# Substitutions in a minibinder against a Cryptococcaceae TUDOR domain protein

The binder covers a surface of β-strands and flanking loops, where hydrophobic side chains lie among charged ones. This surface belongs to the hypervirulence associated protein TUDOR domain-containing protein from Cryptococcaceae, and the sequence used may represent a single domain. All structures and binding outcomes here are computational estimates, and none has been measured.

Target sequence: MSAPNKPLQLDPSQIYLQVSHSVSQPPPNPITKTGHQLRYVGQVGELEGEGVWQVIRPDGQVVKRGEEDWTKGEKSVVEEVKKLQGVKGVKVMPEVKQRPKRSEF

Starting 78-residue minibinder: LTLAEVNAGAKRLRREYGVSFVDDEDEEISEEEMARYVSAYLRGGGLRRWLRSPRNRRRLFNYMIEYLIYLQAFRDRL

This is the structural model for those sequences.
Amino acid sequence: MSAPNKPLQLDPSQIYLQVSHSVSQPPPNPITKTGHQLRYVGQVGELEGEGVWQVIRPDGQVVKRGEEDWTKGEKSVVEEVKKLQGVKGVKVMPEVKQRPKRSEF
Amino acid sequence: LTLAEVNAGAKRLRREYGVSFVDDEDEEISEEEMARYVSAYLRGGGLRRWLRSPRNRRRLFNYMIEYLIYLQAFRDRL
């Protein structure tokens, strides 16, 4: 009954990270060397340790797809998150509208 | 495919094989093929031979995560 039931509220124009981490590590909200902040959004479905993180610019604005500052800093941010204790994998969430790969066939 | 079906399938895959998401950048399998594999797995169509490969287990799991996110965050808001 105590499942994390908060709906995952995502904007397809924004950048998110899919992060796999050990279930014994609470998700932090780290700030990278580039000044980007990562904000935990929620758990993927019912899968403990699989989460979604929003990326926030150093100036406090949400990172949107196609922004030049993010394009330049993307790999650095991803590599820093991969190095965090307990993190098993990190992937920038792919753009949904470019890939009609859901249940449409 | 419903959110409940994909949740149940992803949990089963993780339970049976011990997979977790890993940043696997293998793109040898098209996204259309992966969607068919997900559907087949969830509908009980097998894939036992294909899932003998640990890499294919991770591929399927990774795609299921993306699918869960899509169902959770986007489709239900239409």

Each step modifies the current lead, the best design so far, and is compared with it.

## The helical face and the chain ends

Step 1 changes leucine 68 to isoleucine in binder helix 4, where the leucine rests against target Val44 and Leu47. Predicted binding is essentially unchanged, and the starting design remains the current lead. Isoleucine keeps only the Val44 contact, which suggests some tolerance for side-chain shape here.

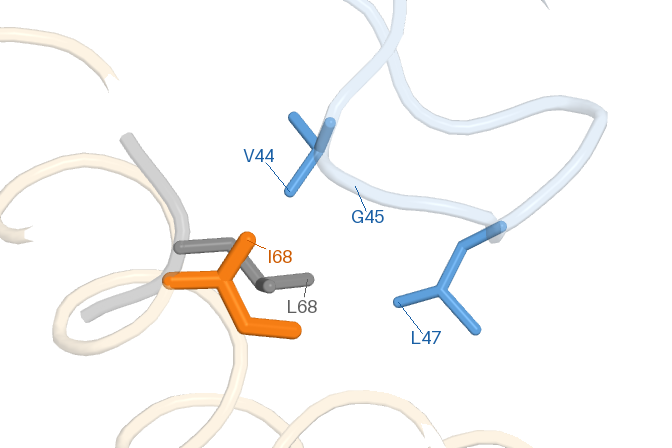
Leucine 68 to isoleucine beside target Val44, Gly45 and Leu47, with the old side chain gray, the new one orange and target residues blue. Throughout, dashed lines are the polar contacts of just the one model drawn; the text counts only contacts that most of the models share.

Step 2 converts arginine 36 to leucine, at a helix 2 position with no consistent target contact. Predicted affinity is about the same, so arginine stays. Leucine reaches target Phe105, but this added hydrophobic contact brings no evident benefit.

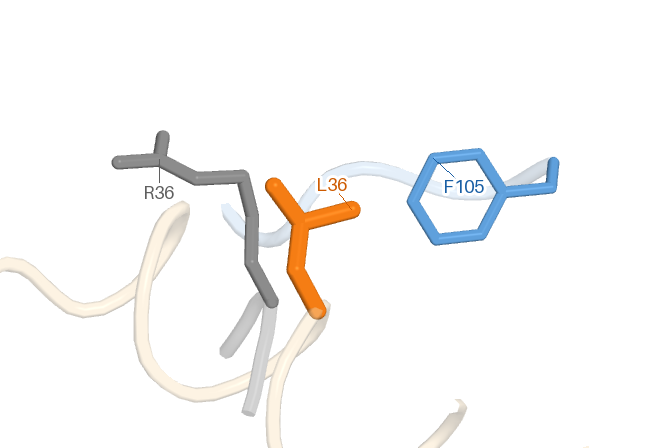
Arginine 36 to leucine, with target Phe105.

Step 3 changes leucine 1 to glutamine at the binder's N-terminus, where leucine makes no lasting contact with the target. Predicted binding is improved, and this becomes the current lead. Glutamine has no steady partner in this model either, so the contacts do not explain the gain.

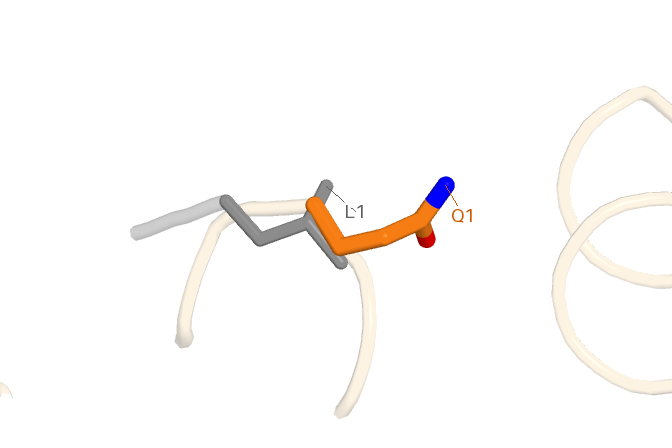
Leucine 1 to glutamine, with no target residue near enough to draw.

Step 4 combines valine 38 to alanine in helix 2, isoleucine 65 to valine in helix 4, and leucine 78 to glutamine at the C-terminus. Of the old residues, only Ile65 engages the target, at Val44 and Glu50. Predicted affinity is higher, and all three substitutions are carried forward.

Binder Val65 retains target Val44, while binder Ala38 and Ala35 now meet target Phe105, and binder Glu31 forms a salt bridge with target Arg102. The smaller alanine may let helix 2 settle against the target's C-terminal tail, although no single substitution can be credited.

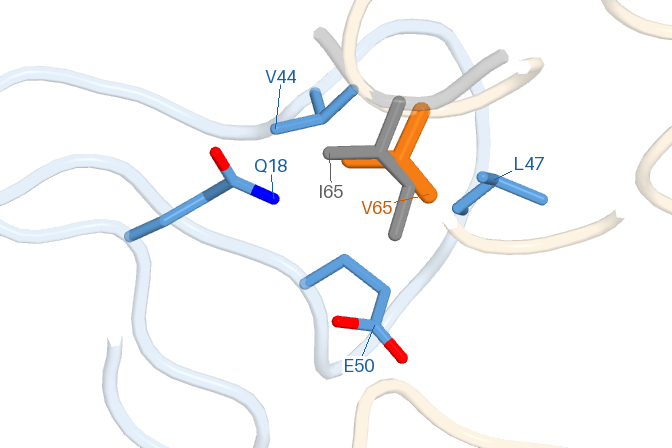
Isoleucine 65 to valine, with target Gln18, Val44, Leu47 and Glu50.

## Helix 4 against the target's sheet and loops

Step 5 changes phenylalanine 61 to valine, replacing a helix 4 ring that lies against target Leu47 and Glu50. Predicted binding is weaker, and the current lead stands. Valine maintains neither contact, and its β-branched shape may also suit the helix poorly.

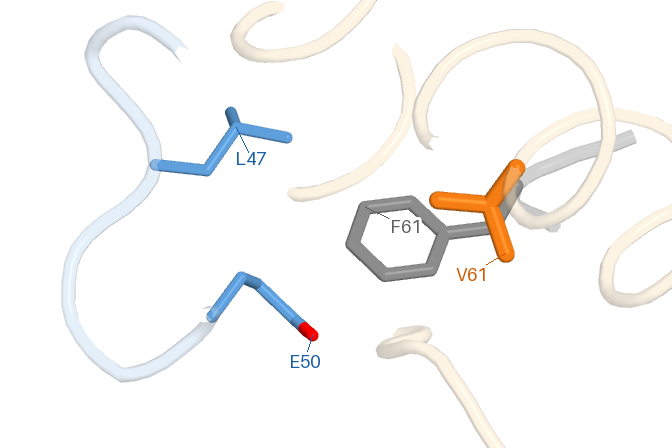
Phenylalanine 61 to valine, with target Leu47 and Glu50.

Step 6 takes glutamate 66 to leucine. This helix 4 glutamate forms salt bridges with target Lys91 and Arg102. Predicted binding is greatly reduced, and glutamate is retained. The variant cannot be placed reliably on the target, so its contacts are unknown. A likely cause is that leucine offers the two positive side chains neither a countercharge nor hydrogen bonds.

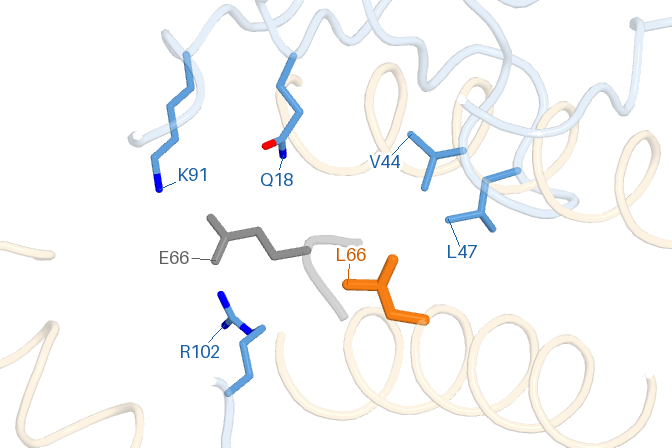
Glutamate 66 to leucine, overlaid on the earlier design's pose, with target Gln18, Lys91 and Arg102 among the residues drawn.

Step 7 changes phenylalanine 61 to asparagine, again removing the ring from target Leu47 and Glu50. Predicted affinity is roughly level, and phenylalanine stays. Asparagine holds no steady contact, but the contacts of a binder loop shift: its Ser20 and Phe21 gain target Lys88, while Phe21 loses target Glu50 and Lys91. This rearrangement might compensate. Since valine and asparagine both give up the ring's contacts, that loss alone cannot explain step 5.

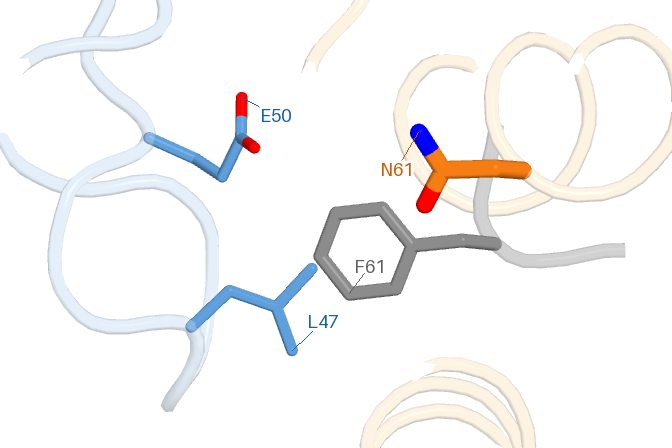
Phenylalanine 61 to asparagine, with target Leu47 and Glu50.

## The target's tail and acidic loop

Step 8 combines glutamine 1 to leucine, alanine 38 to valine and glutamine 78 to leucine. In the current lead, binder Gln1 and Ala38 both touch target Phe105, Gln1 also through a backbone hydrogen bond, while binder Gln78 has no regular partner. Predicted affinity is much lower, and the set is dropped.

None of the restored residues holds a target contact. Binder Leu42 also loses target Phe105, and binder Glu31 loses target Arg102, suggesting a looser hold on the tail. Binder Val65 is still present, so it cannot sustain the earlier gains alone.

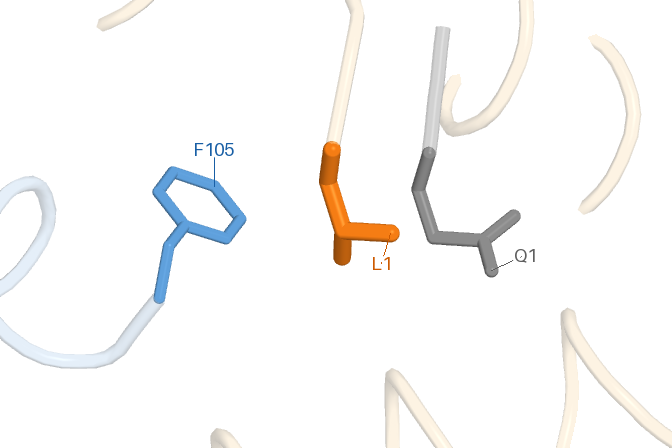
Glutamine 1 to leucine, with target Phe105.

Step 9 changes asparagine 7 to arginine, leucine 42 to phenylalanine and glutamate 66 to aspartate. Binder Asn7, in helix 1, sits against target Gly45 and Glu46 and hydrogen-bonds to the latter's backbone. Leu42, in helix 2, touches target Phe105, and Glu66 bridges target Lys91 and Arg102. Predicted binding is far weaker, so none is kept.

Arg7 only grazes the target, Phe42 keeps the tail contact, and Asp66 pairs with target Lys91 and Arg99. The lost backbone bond or the shorter acid could be responsible, but their effects are not separated.

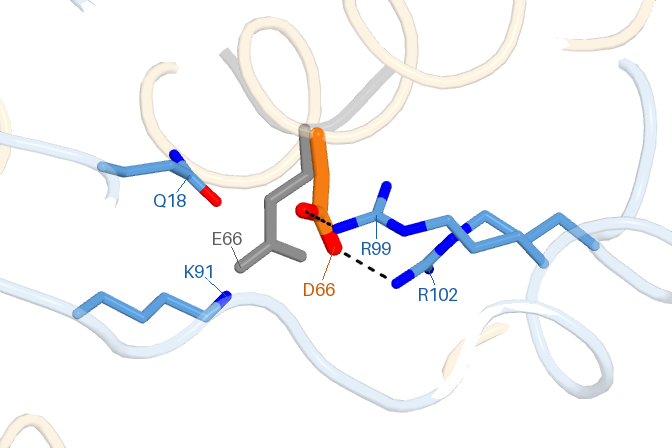
Glutamate 66 to aspartate, with target Gln18, Lys91, Arg99 and Arg102.

Step 10 joins asparagine 7 to arginine with arginine 14 to methionine and glutamine 72 to glutamate. All three old residues hydrogen-bond to the target's backbone: Asn7 at target Glu46, Arg14 of helix 1 at target Glu48, and Gln72 of helix 4 at target Gln43 and Gly45. Predicted binding is sharply reduced, leaving the current lead in place.

Those bonds disappear, although Arg7 touches target Glu46 and Met14 touches target Leu47. Glu72 merely brushes the surface. Methionine and charged glutamate lack side-chain hydrogen-bond donors, which plausibly contributes to the combined loss.

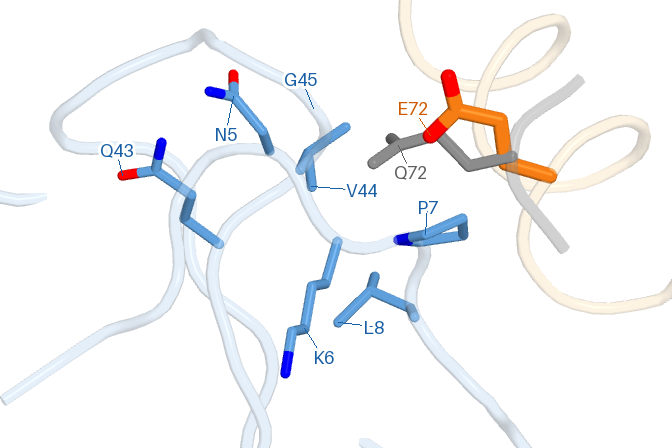
Glutamine 72 to glutamate, with target Asn5 through Leu8 and Gln43 through Gly45.

## The strands and their surroundings

Step 11 changes aspartate 23 to proline in the binder loop after helix 1, where aspartate only skims target Val90. Predicted binding is stronger, and proline joins the current lead. Its ring lies along target Gly89, Val90 and Lys91, and binder Ser20 gains a hydrogen bond to target Lys88. Proline probably stiffens the loop while giving this strand a nonpolar surface to rest on.

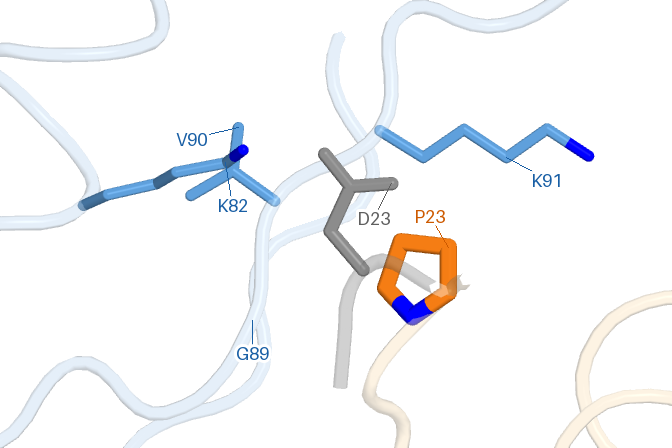
Aspartate 23 to proline, with target Lys82, Gly89, Val90 and Lys91.

Step 12 combines arginine 14 to methionine, glutamate 66 to serine and glutamine 72 to tyrosine. Binder Arg14 engages target Leu47 and Glu48, and Glu66 holds its salt bridges. Gln72 now bonds to the target backbone at Lys6, Leu8, Gln43 and Gly45. The variant has much lower predicted affinity and is set aside. No dependable bound arrangement emerges, perhaps because several polar anchors are removed together.

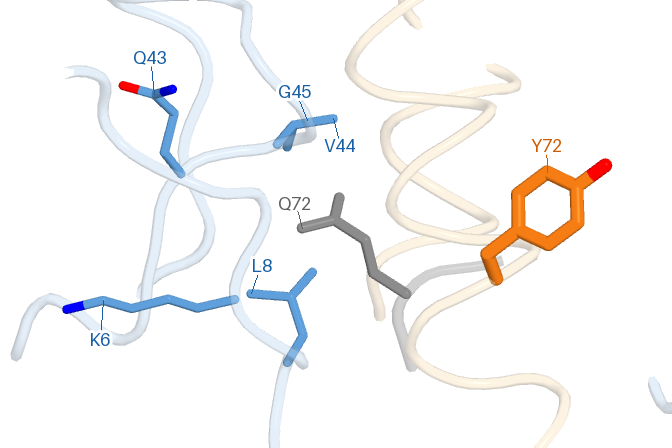
Glutamine 72 to tyrosine, overlaid on the earlier design's pose, with target Lys6, Leu8, Gln43, Val44 and Gly45.

Step 13 makes leucine 42 to phenylalanine on its own, at a contact with target Phe105. Predicted binding is effectively unchanged, and leucine stays. The new ring meets the same partner, so either hydrophobic side chain appears adequate. This points toward the other substitutions in step 9, although the lead has changed since then.

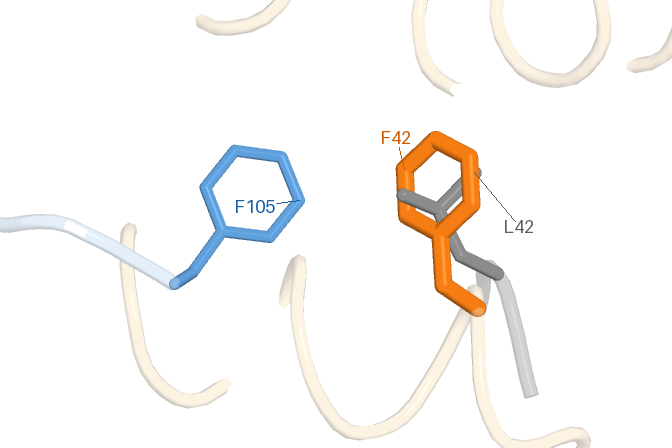
Leucine 42 to phenylalanine, with target Phe105.

Step 14 converts isoleucine 69 to arginine in helix 4, where isoleucine nestles among target Leu8, Gln18, Val44 and Val52. Predicted binding is much weaker, and the substitution is discarded. Arginine hydrogen-bonds to target Gln18 and touches target Met93, but leaves the leucine and both valines. A long, charged side chain seems poorly matched to this largely hydrophobic patch.

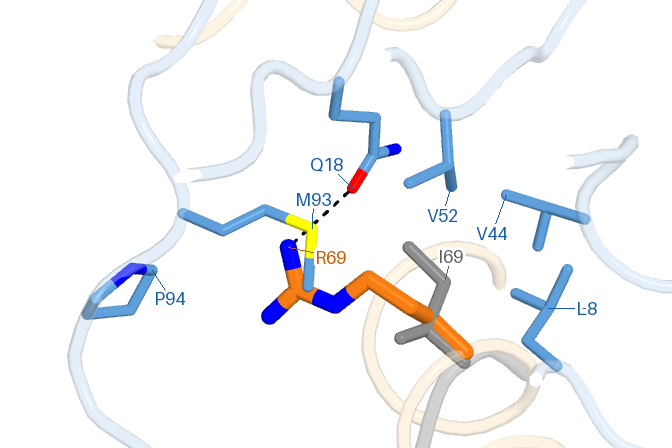
Isoleucine 69 to arginine, with target Leu8, Gln18, Val44, Val52, Met93 and Pro94.

Step 15 changes glutamate 66 to glutamine, at the salt bridges to target Lys91 and Arg102. Predicted affinity is lower, so glutamate remains. Glutamine makes only glancing contact with target Gln18 and Lys91, and binder Glu31 and Tyr67 lose target Arg102. Because size is nearly conserved, charge is the likely difference. Glutamine's polarity may explain why it costs less than leucine did.

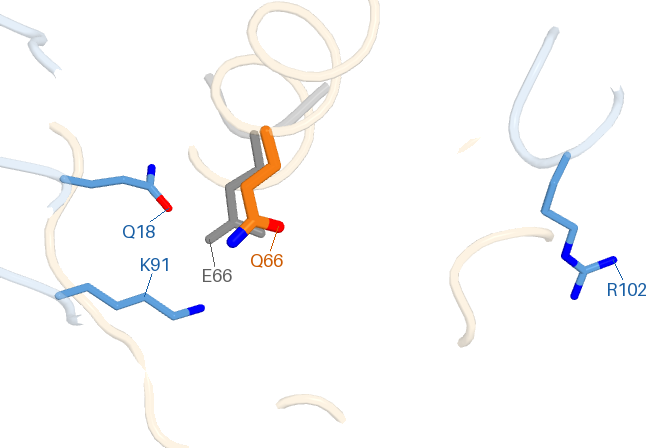
Glutamate 66 to glutamine, with target Gln18, Lys91 and Arg102.

Step 16 takes valine 65 to asparagine, where valine leans on target Val44. There is little change in predicted binding, and valine is kept. Asparagine preserves that contact and adds a hydrogen bond to target Gln18, whose benefit may be offset by the cost of removing water from the amide.

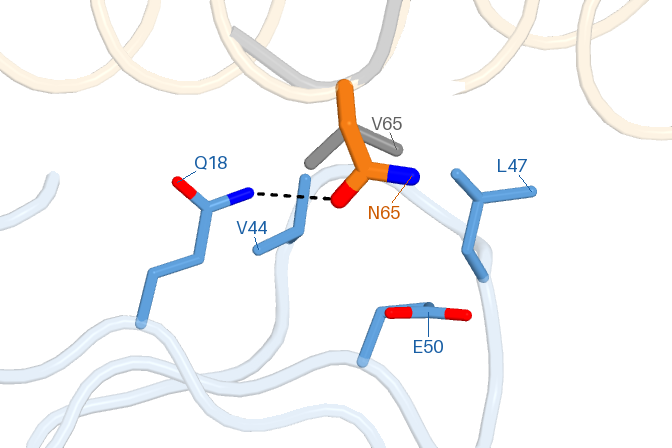
Valine 65 to asparagine, with target Gln18, Val44, Leu47 and Glu50.

Step 17 combines asparagine 7 to glutamate, arginine 14 to lysine and glutamate 66 to tyrosine. Binder Asn7 bonds to target Asn5 and the Glu46 backbone, Arg14 engages target Leu47 and the Glu48 backbone, and Glu66 pairs with target Lys91 and Arg102. Predicted binding is greatly reduced, and the current lead holds.

Glu7 keeps the backbone bond but brings a like charge close to target Glu46. Lys14 trades arginine's contacts for a salt bridge with target Glu50, while Tyr66 touches target Pro94 and forms no salt bridge. Repulsion and lost anchoring may both contribute.

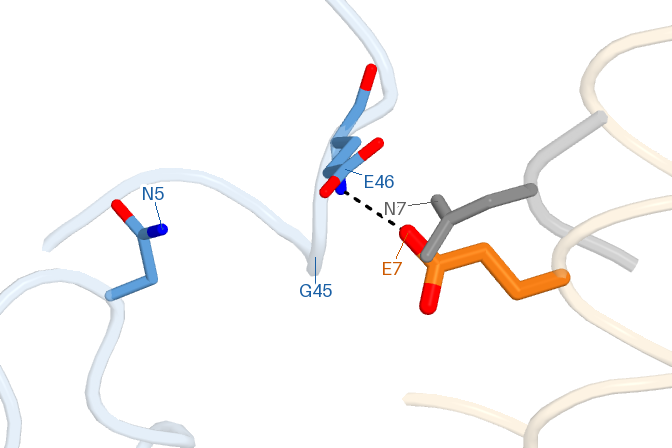
Asparagine 7 to glutamate, with target Asn5, Gly45 and Glu46.

## The whole interface

The best design comes from step 11, with far higher predicted affinity than the start. It carries leucine 1 to glutamine, aspartate 23 to proline, valine 38 to alanine, isoleucine 65 to valine and leucine 78 to glutamine.

Final sequence: QTLAEVNAGAKRLRREYGVSFVPDEDEEISEEEMARYASAYLRGGGLRRWLRSPRNRRRLFNYMVEYLIYLQAFRDRQ

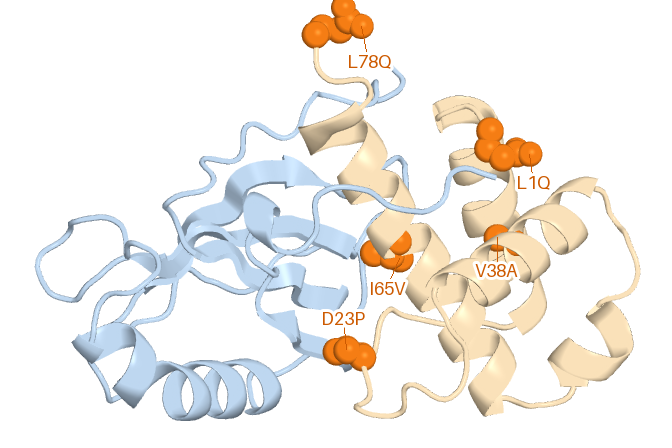
The final complex, with the target pale blue, the binder pale orange and side chains that differ from the start as orange spheres.

The predictions most clearly favor two features of binder helix 4: hydrophobic Ile69 against target Leu8, Val44 and Val52, and negatively charged Glu66 between target Lys91 and Arg102. They also favor binder Pro23 along the target strand at Gly89 to Lys91. Evidence from combined substitutions supports a small residue at binder position 38 beside target Phe105, and binder Asn7, Arg14 and Gln72 as hydrogen-bond partners for the target backbone. Glutamine is preferred to leucine at the binder's N-terminus, for less certain reasons.

Binder positions 36, 42, 65 and 68 tolerate the alternatives tried singly, without predicted gain, while position 61 accepts asparagine but fares worse with valine. The predictions argue against placing arginine in the hydrophobic patch, neutralizing binder position 66, or replacing several polar anchors at once.